The target is a heme-binding protein from Actinomycetes, possibly one domain of it: MTEPSLETARTVAEAALAHARHLGINVSVCVVNSRGHELVTLRADGANWFTPGVARDKARTAAALRRDSGALDGMKGSYPELFRLIGEQLPFEPTTLPGGVVHEGETAWAVGVSGATPEQDVACARAGLSAV

The starting design is a 75-residue minibinder: DVTKDEIADSWMVRLKRLLKGPDRELVERMIRKAEKKAKSPEEMRFAFITVLAKLFRLLFDDDDEDEDEDEEEEQ

Computed backbone of the complex, before any changes:
């Protein structure tokens, strides 16, 4: 199974939101396939209106670069022109904010979470991926 | 609209300013190979993103003193 099905993406997103509820925080979660196609986006009640878009950008960045979004900060600092060239090719501005987590496998698909601290966003994303 | 070949050529010019020696030659080969396979400007852009992501990994992850990963394989 190379790309996640919609059912897999829903399971990931729901598990991420369940973890957010356990932590007492409100987040949005987005799952994309390896081509950055948005498969599911959920906003928990109480999450700020902009968090679905930020979660989506984190997920799309992680899938495109095949690295967790937070890990890209060092790469952006070391190779800013290369990072800029990648951004010029994308229909969105790639982000180095933590919370986009790549699933390593035959294809690199990703989940993004936004709405809490950087550490909590990552924890929710990883909890989602652990459910599949 | 720009063609896939114009896209590839534009990127080649930019990359030649950033890279030297074997890294430049490697990326040039990767871009030209992707140019042959791409069927559209969109496919060429995606291929270029893939090339750049691979380049980031090669330049960043092959550092023997990278503290984010253990040794050269894992760190």

The site on the target takes in helical residues Ala64, Leu65 and much of the stretch from Leu72 to Gln89, along with loop residues such as Arg35, Arg66, Arg67, Tyr79 and Leu90. All structures and outcomes here are computed, with each predicted complex judged at its interface, and none is measured. Each candidate is compared with the template, the best design so far. The first template is the starting design, which has no reliable placement on the target.

What happens with Leu15Gln in the binder's first helix and Leu52Pro in its third? The candidate scores below the template and is dropped. Neither design docks convincingly, so contacts cannot explain this. Proline tends to break helices and glutamine removes a nonpolar side chain, so either could disturb the fold.

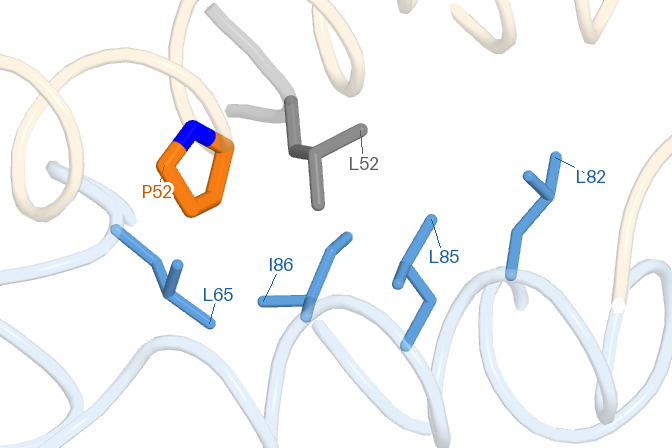
Leu52Pro is shown with target Leu65, Leu82, Leu85 and Ile86, with the old side chain in gray, the new one in orange and target residues in blue. These views use one predicted model apiece and draw its polar contacts as dashes; a bond that most other predictions lack is treated as absent in the text.

How does Leu59Arg, in the third helix, fare? It scores level with the template, which stays. The leucine has no dependable position against the target to compare with, and the arginine finds no lasting partner there.

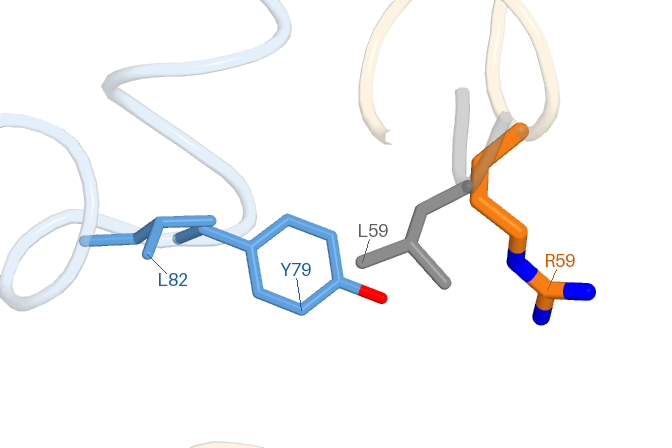
Leu59Arg is shown with target Tyr79 and Leu82.

What comes of pairing Ile49Val with Phe56Tyr in the same helix? The modelled interface is essentially unchanged, and the template stays. One side chain shrinks and the other gains a hydroxyl, but the placement remains uncertain, so little is learned about either position.

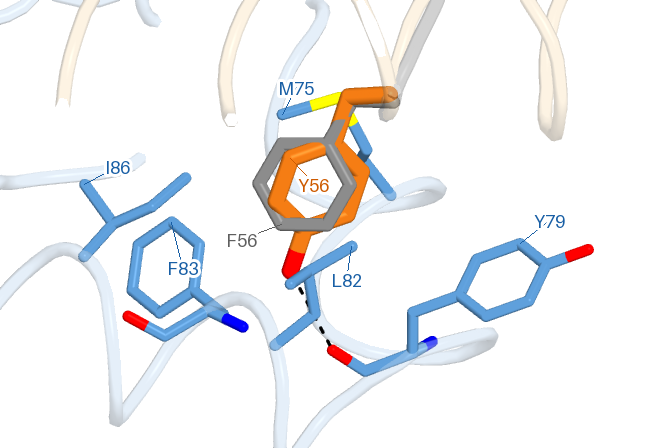
Phe56Tyr is shown with target Met75, Tyr79, Leu82, Phe83 and Ile86.

How does the binder respond to Phe46Tyr in the third helix and Asp61Ser in the following loop? This candidate is neither a better nor a poorer predicted binder, and is set aside. Adding a hydroxyl and removing a negative charge leave the docking unresolved.

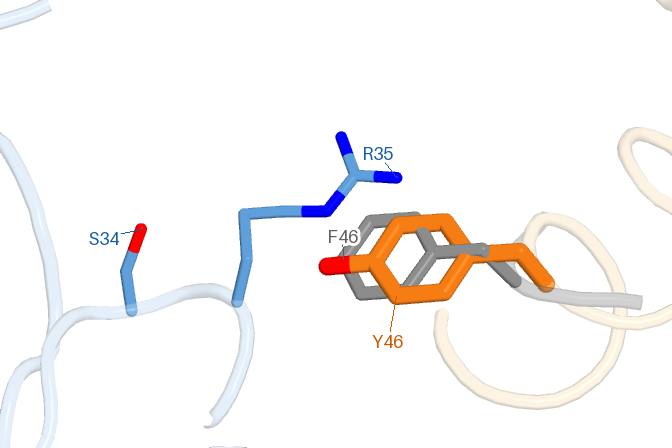
Phe46Tyr is shown with target Ser34 and Arg35.

What does Ile7Leu do in the first helix? It is predicted to strengthen binding, and the candidate becomes the template. The binder now has a defined placement, yet Leu7 makes no consistent contact with the target. The effect may be indirect, since leucine suits a helix better than isoleucine, which branches close to the backbone.

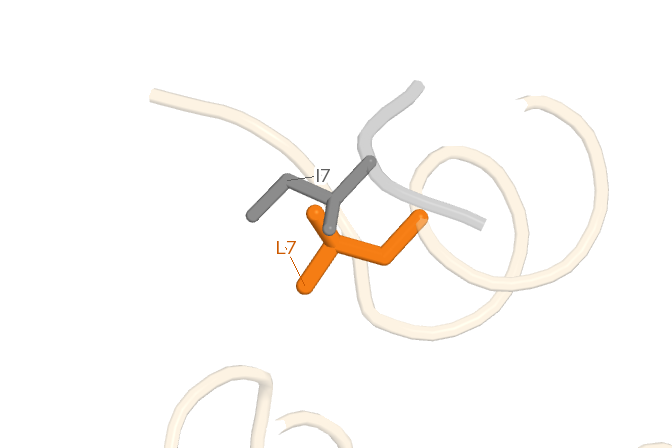
Ile7Leu is shown with no target residue near enough to be drawn.

What about Trp11Leu, a turn further along? The modelled interface improves, and the change is carried forward. The tryptophan rests against target Gln89, whereas the leucine only grazes Leu85 and Gln89. Elsewhere, binder Ile49 gains contact with target Ile86, while binder Leu52 loses target Leu85. Removing the bulky ring may let the third helix settle differently.

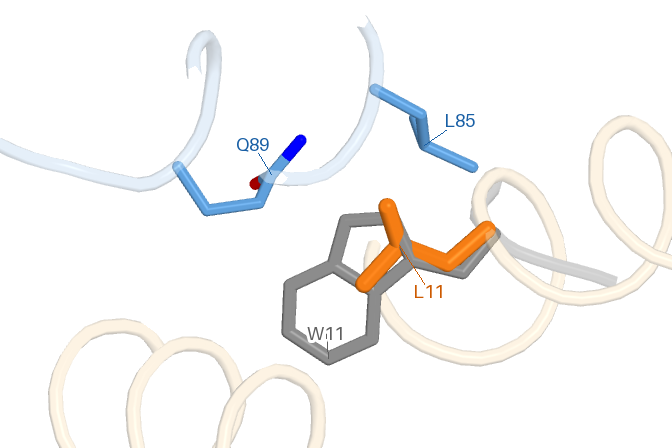
Trp11Leu is shown with target Leu85 and Gln89.

Does Leu59Phe alter the picture? The candidate scores about the same as the template and is not kept. The leucine lies against target Tyr79, while the phenylalanine only brushes it. That this makes so little difference suggests the contact is a minor one.

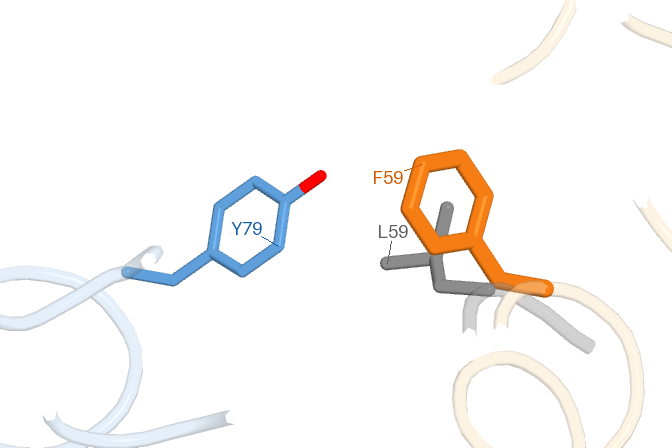
Leu59Phe is shown with target Tyr79.

What is the effect of Arg45Glu in the third helix? The result is a far poorer predicted binder, so Arg45 stays. The arginine lies along target Gln89 and hydrogen-bonds to it, but with glutamate the binder can no longer be placed reliably. Glutamate is shorter and cannot donate that bond, and its negative charge may also be unwelcome near target Glu88.

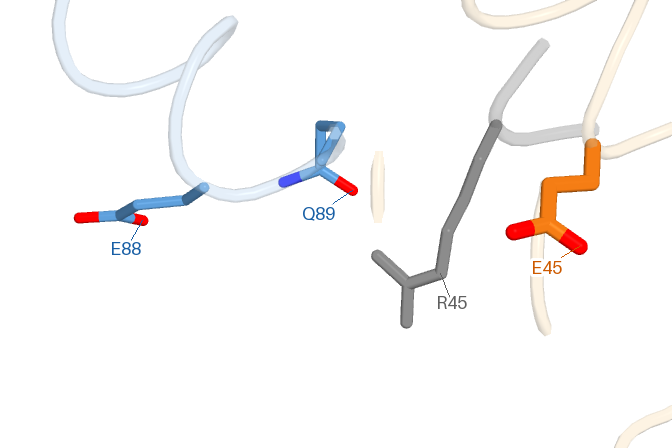
Arg45Glu is shown with target Glu88 and Gln89.

How does Leu52Ile compare with the template? It scores above it and takes its place. Both side chains sit against target Leu82 and Ile86, so the contacts alone do not explain the gain. Isoleucine is the same size but branches differently, and may fit this nonpolar surface more closely.

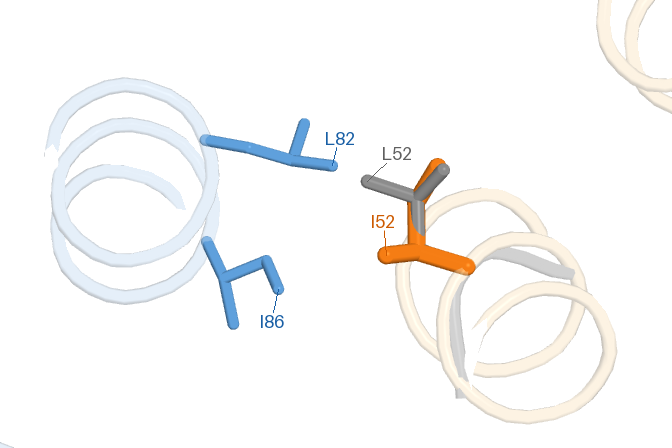
Leu52Ile is shown with target Leu82 and Ile86.

What follows from combining Phe46Glu with Phe56Tyr? The modelled interface deteriorates sharply, and both changes are discarded. Binder Phe46 leans on target Arg35, which the glutamate hardly reaches despite its opposite charge. Binder Phe56 nestles among target Met75, Tyr79, Leu82 and Ile86. Tyrosine keeps Met75 and Tyr79 and hydrogen-bonds to the Met75 backbone, but loses Leu82 and Ile86. Lost packing at either position could be responsible, and the new bond evidently does not make up for the damage.

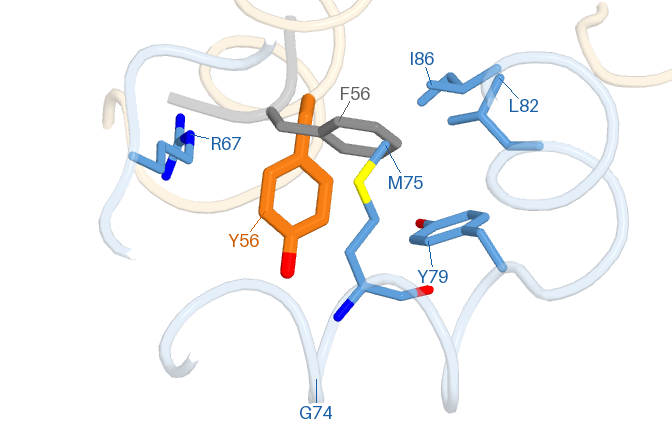
Phe56Tyr is shown with target Met75, Tyr79, Leu82 and Ile86.

Where does Phe48Leu, also in the third helix, leave the design? It is predicted to weaken binding greatly, and Phe48 is retained. The ring covers target Leu85 and Gln89, whereas the leucine holds no stable contact with the target. Being nonpolar seems insufficient here without the ring's reach and breadth.

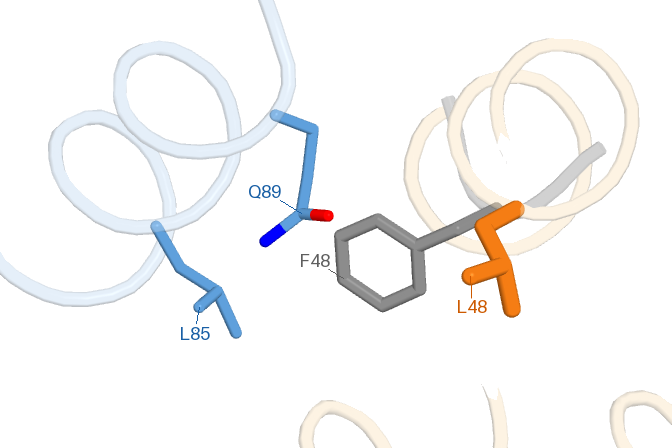
Phe48Leu is shown with target Leu85 and Gln89.

What do Thr50Leu and Leu59Arg do together? They give a better predicted binder, and both enter the template. Thr50 only skims target Arg66, while leucine settles against it, plausibly along the nonpolar part of that long side chain. At position 59, firm contact with target Tyr79 becomes glancing. Binder Leu11 gains packing with target Leu85, and binder Leu19 with Tyr79, while binder Ile49 loses Gln89. Leu50 is a tempting explanation, but Leu59Arg was tried alone only on a template with uncertain docking, so the credit stays with the pair.

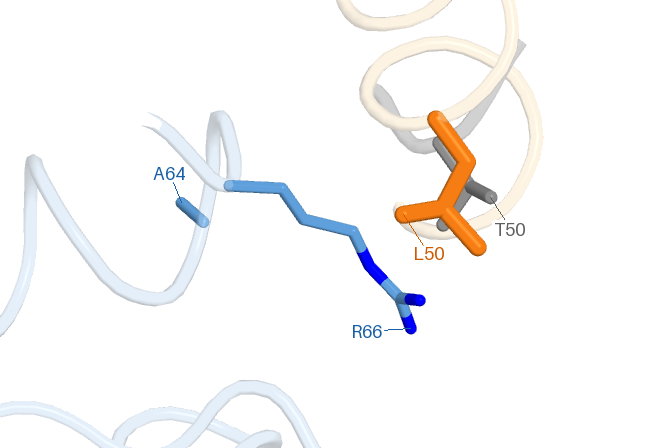
Thr50Leu is shown with target Ala64 and Arg66.

How do Ile49Val and Phe56Trp perform as a pair? The candidate scores below the template, which stands. Like the isoleucine, valine meets target Ile86 and Leu90, but it exchanges Ala64 for Leu65 and Gln89. Tryptophan keeps target Met75 and Tyr79 and adds Gly74, while giving up Leu82 and Ile86. Binder Leu11, Leu19 and Phe48 lose their respective contacts with target Leu85, Tyr79 and Ile86, and binder Arg57 nears the like-charged target Arg67. The binder appears to shift, though this candidate cannot show which change is responsible.

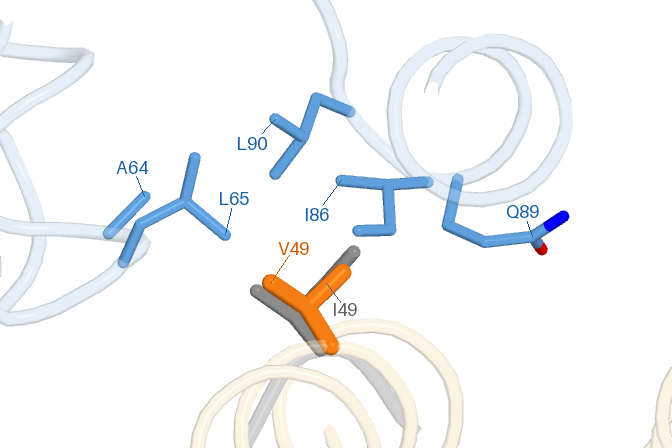
Ile49Val is shown with target Ala64, Leu65, Ile86, Gln89 and Leu90.

And Phe56Trp by itself? The modelled interface deteriorates, so the template keeps Phe56. Tryptophan again trades target Leu82 and Ile86 for Gly74, and binder Leu11 and Leu19 again lose Leu85 and Tyr79. Binder Ile49 moves from target Ala64 to Gln89. The larger ring probably cannot sit where phenylalanine does, and it could account for the previous loss without any help from valine.

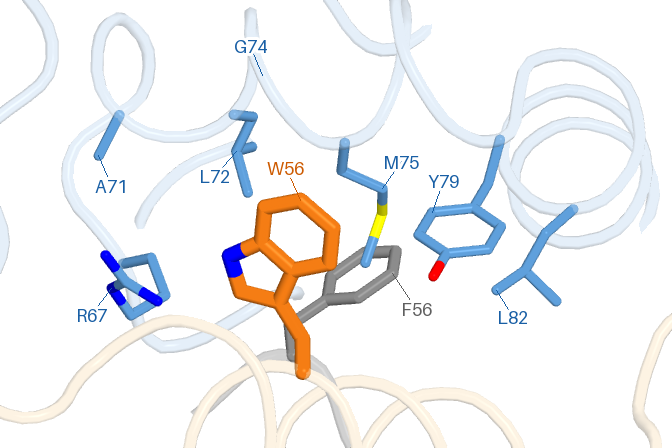
Phe56Trp is shown with target Gly74, Met75, Tyr79 and Leu82.

What if Phe56Trp is joined by Phe60Met, near the end of the third helix? The candidate falls far below the template and is dropped. Tryptophan holds only target Met75 and Tyr79. Binder Phe60 spreads across target Gly74, Met75 and Tyr79, but methionine leaves them and just grazes Arg67. The surrounding contacts slip much as they do with the valine and tryptophan pair, and binder Arg57 again approaches target Arg67. Since the loss exceeds that of Phe56Trp alone, the flat ring of Phe60 probably matters in its own right.

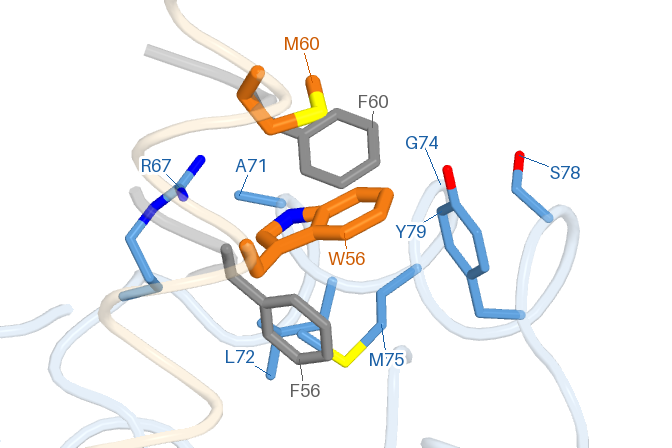
Phe56Trp and Phe60Met are shown with target Arg67, Gly74, Met75 and Tyr79.

How does Phe56Trp fare alongside Asp62Leu, in the loop after that helix? Predicted binding weakens, and neither change is adopted. Position 62 has no persistent target contact as either aspartate or leucine, and tryptophan retains only target Met75. Binder Ile49 picks up target Gln89, but binder Leu11, Leu19 and Phe48 lose Leu85, Tyr79 and Ile86, respectively. The outcome resembles that of Phe56Trp alone, which points to the tryptophan as the main cause.

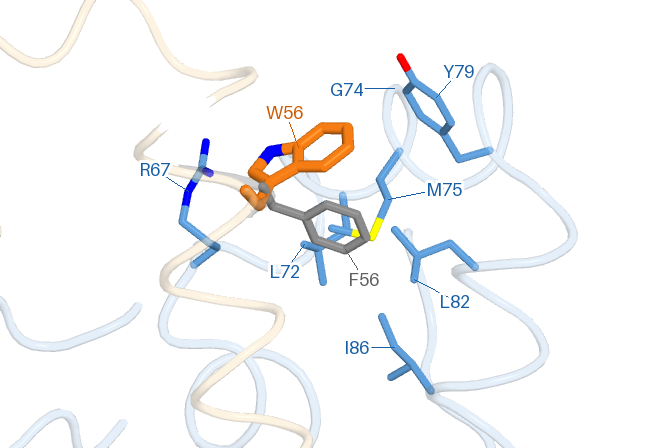
Phe56Trp is shown with target Met75, Tyr79, Leu82 and Ile86.

The best design overall carries Ile7Leu, Trp11Leu, Thr50Leu, Leu52Ile and Leu59Arg. It is a far better predicted binder than the starting design, and its interface is modelled with confidence: DVTKDELADSLMVRLKRLLKGPDRELVERMIRKAEKKAKSPEEMRFAFILVIAKLFRLRFDDDDEDEDEDEEEEQ

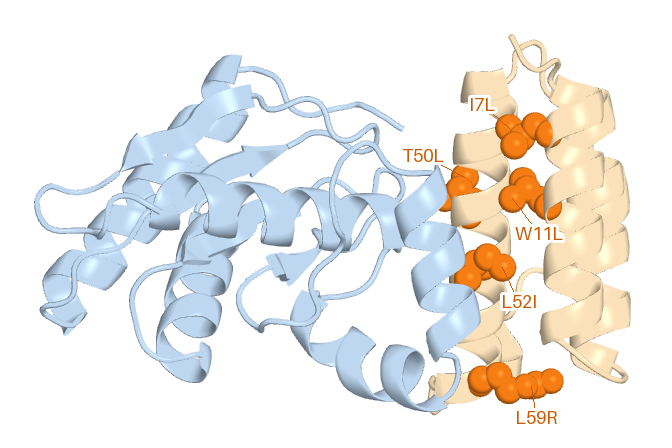
The whole final complex is shown with the target in pale blue, the binder in pale orange and the side chains that differ from the start as orange spheres.

Against this target, the predictions favor a largely nonpolar helix face laid over the surface around Met75, Tyr79, Leu82, Leu85 and Ile86. Phenylalanine is the preferred side chain among those tried at binder position 48, against target Leu85, Ile86 and Gln89, and at 56, against Met75, Tyr79, Leu82 and Ile86. It probably also suits 60, over Gly74, Met75 and Tyr79. Isoleucine is favored at 52, against Leu82 and Ile86, and arginine at 45, where it hydrogen-bonds to Gln89. In the first helix, leucine is favored at 7 and 11.

Other contacts complete the model, though none is tested in isolation. Binder Phe46 meets target Arg35, Ile49 meets Ala64, Ile86 and Leu90, Leu50 meets Arg66, and Ala53 meets Leu65. Binder Leu18 lies against target Glu81 and Leu82, and Leu19 against Tyr79. Salt bridges join binder Arg14 to target Glu88 and binder Asp61 to target Arg67. Position 59 appears tolerant.

The predictions argue against glutamate at 45, leucine at 48, and tryptophan at 11 or 56. Less certainly, because they come paired with other changes, they disfavor methionine at 60, glutamate at 46 with tyrosine at 56, and glutamine at 15 with proline at 52. Overall, they favor side chains that match the shape of this surface over those that simply add bulk.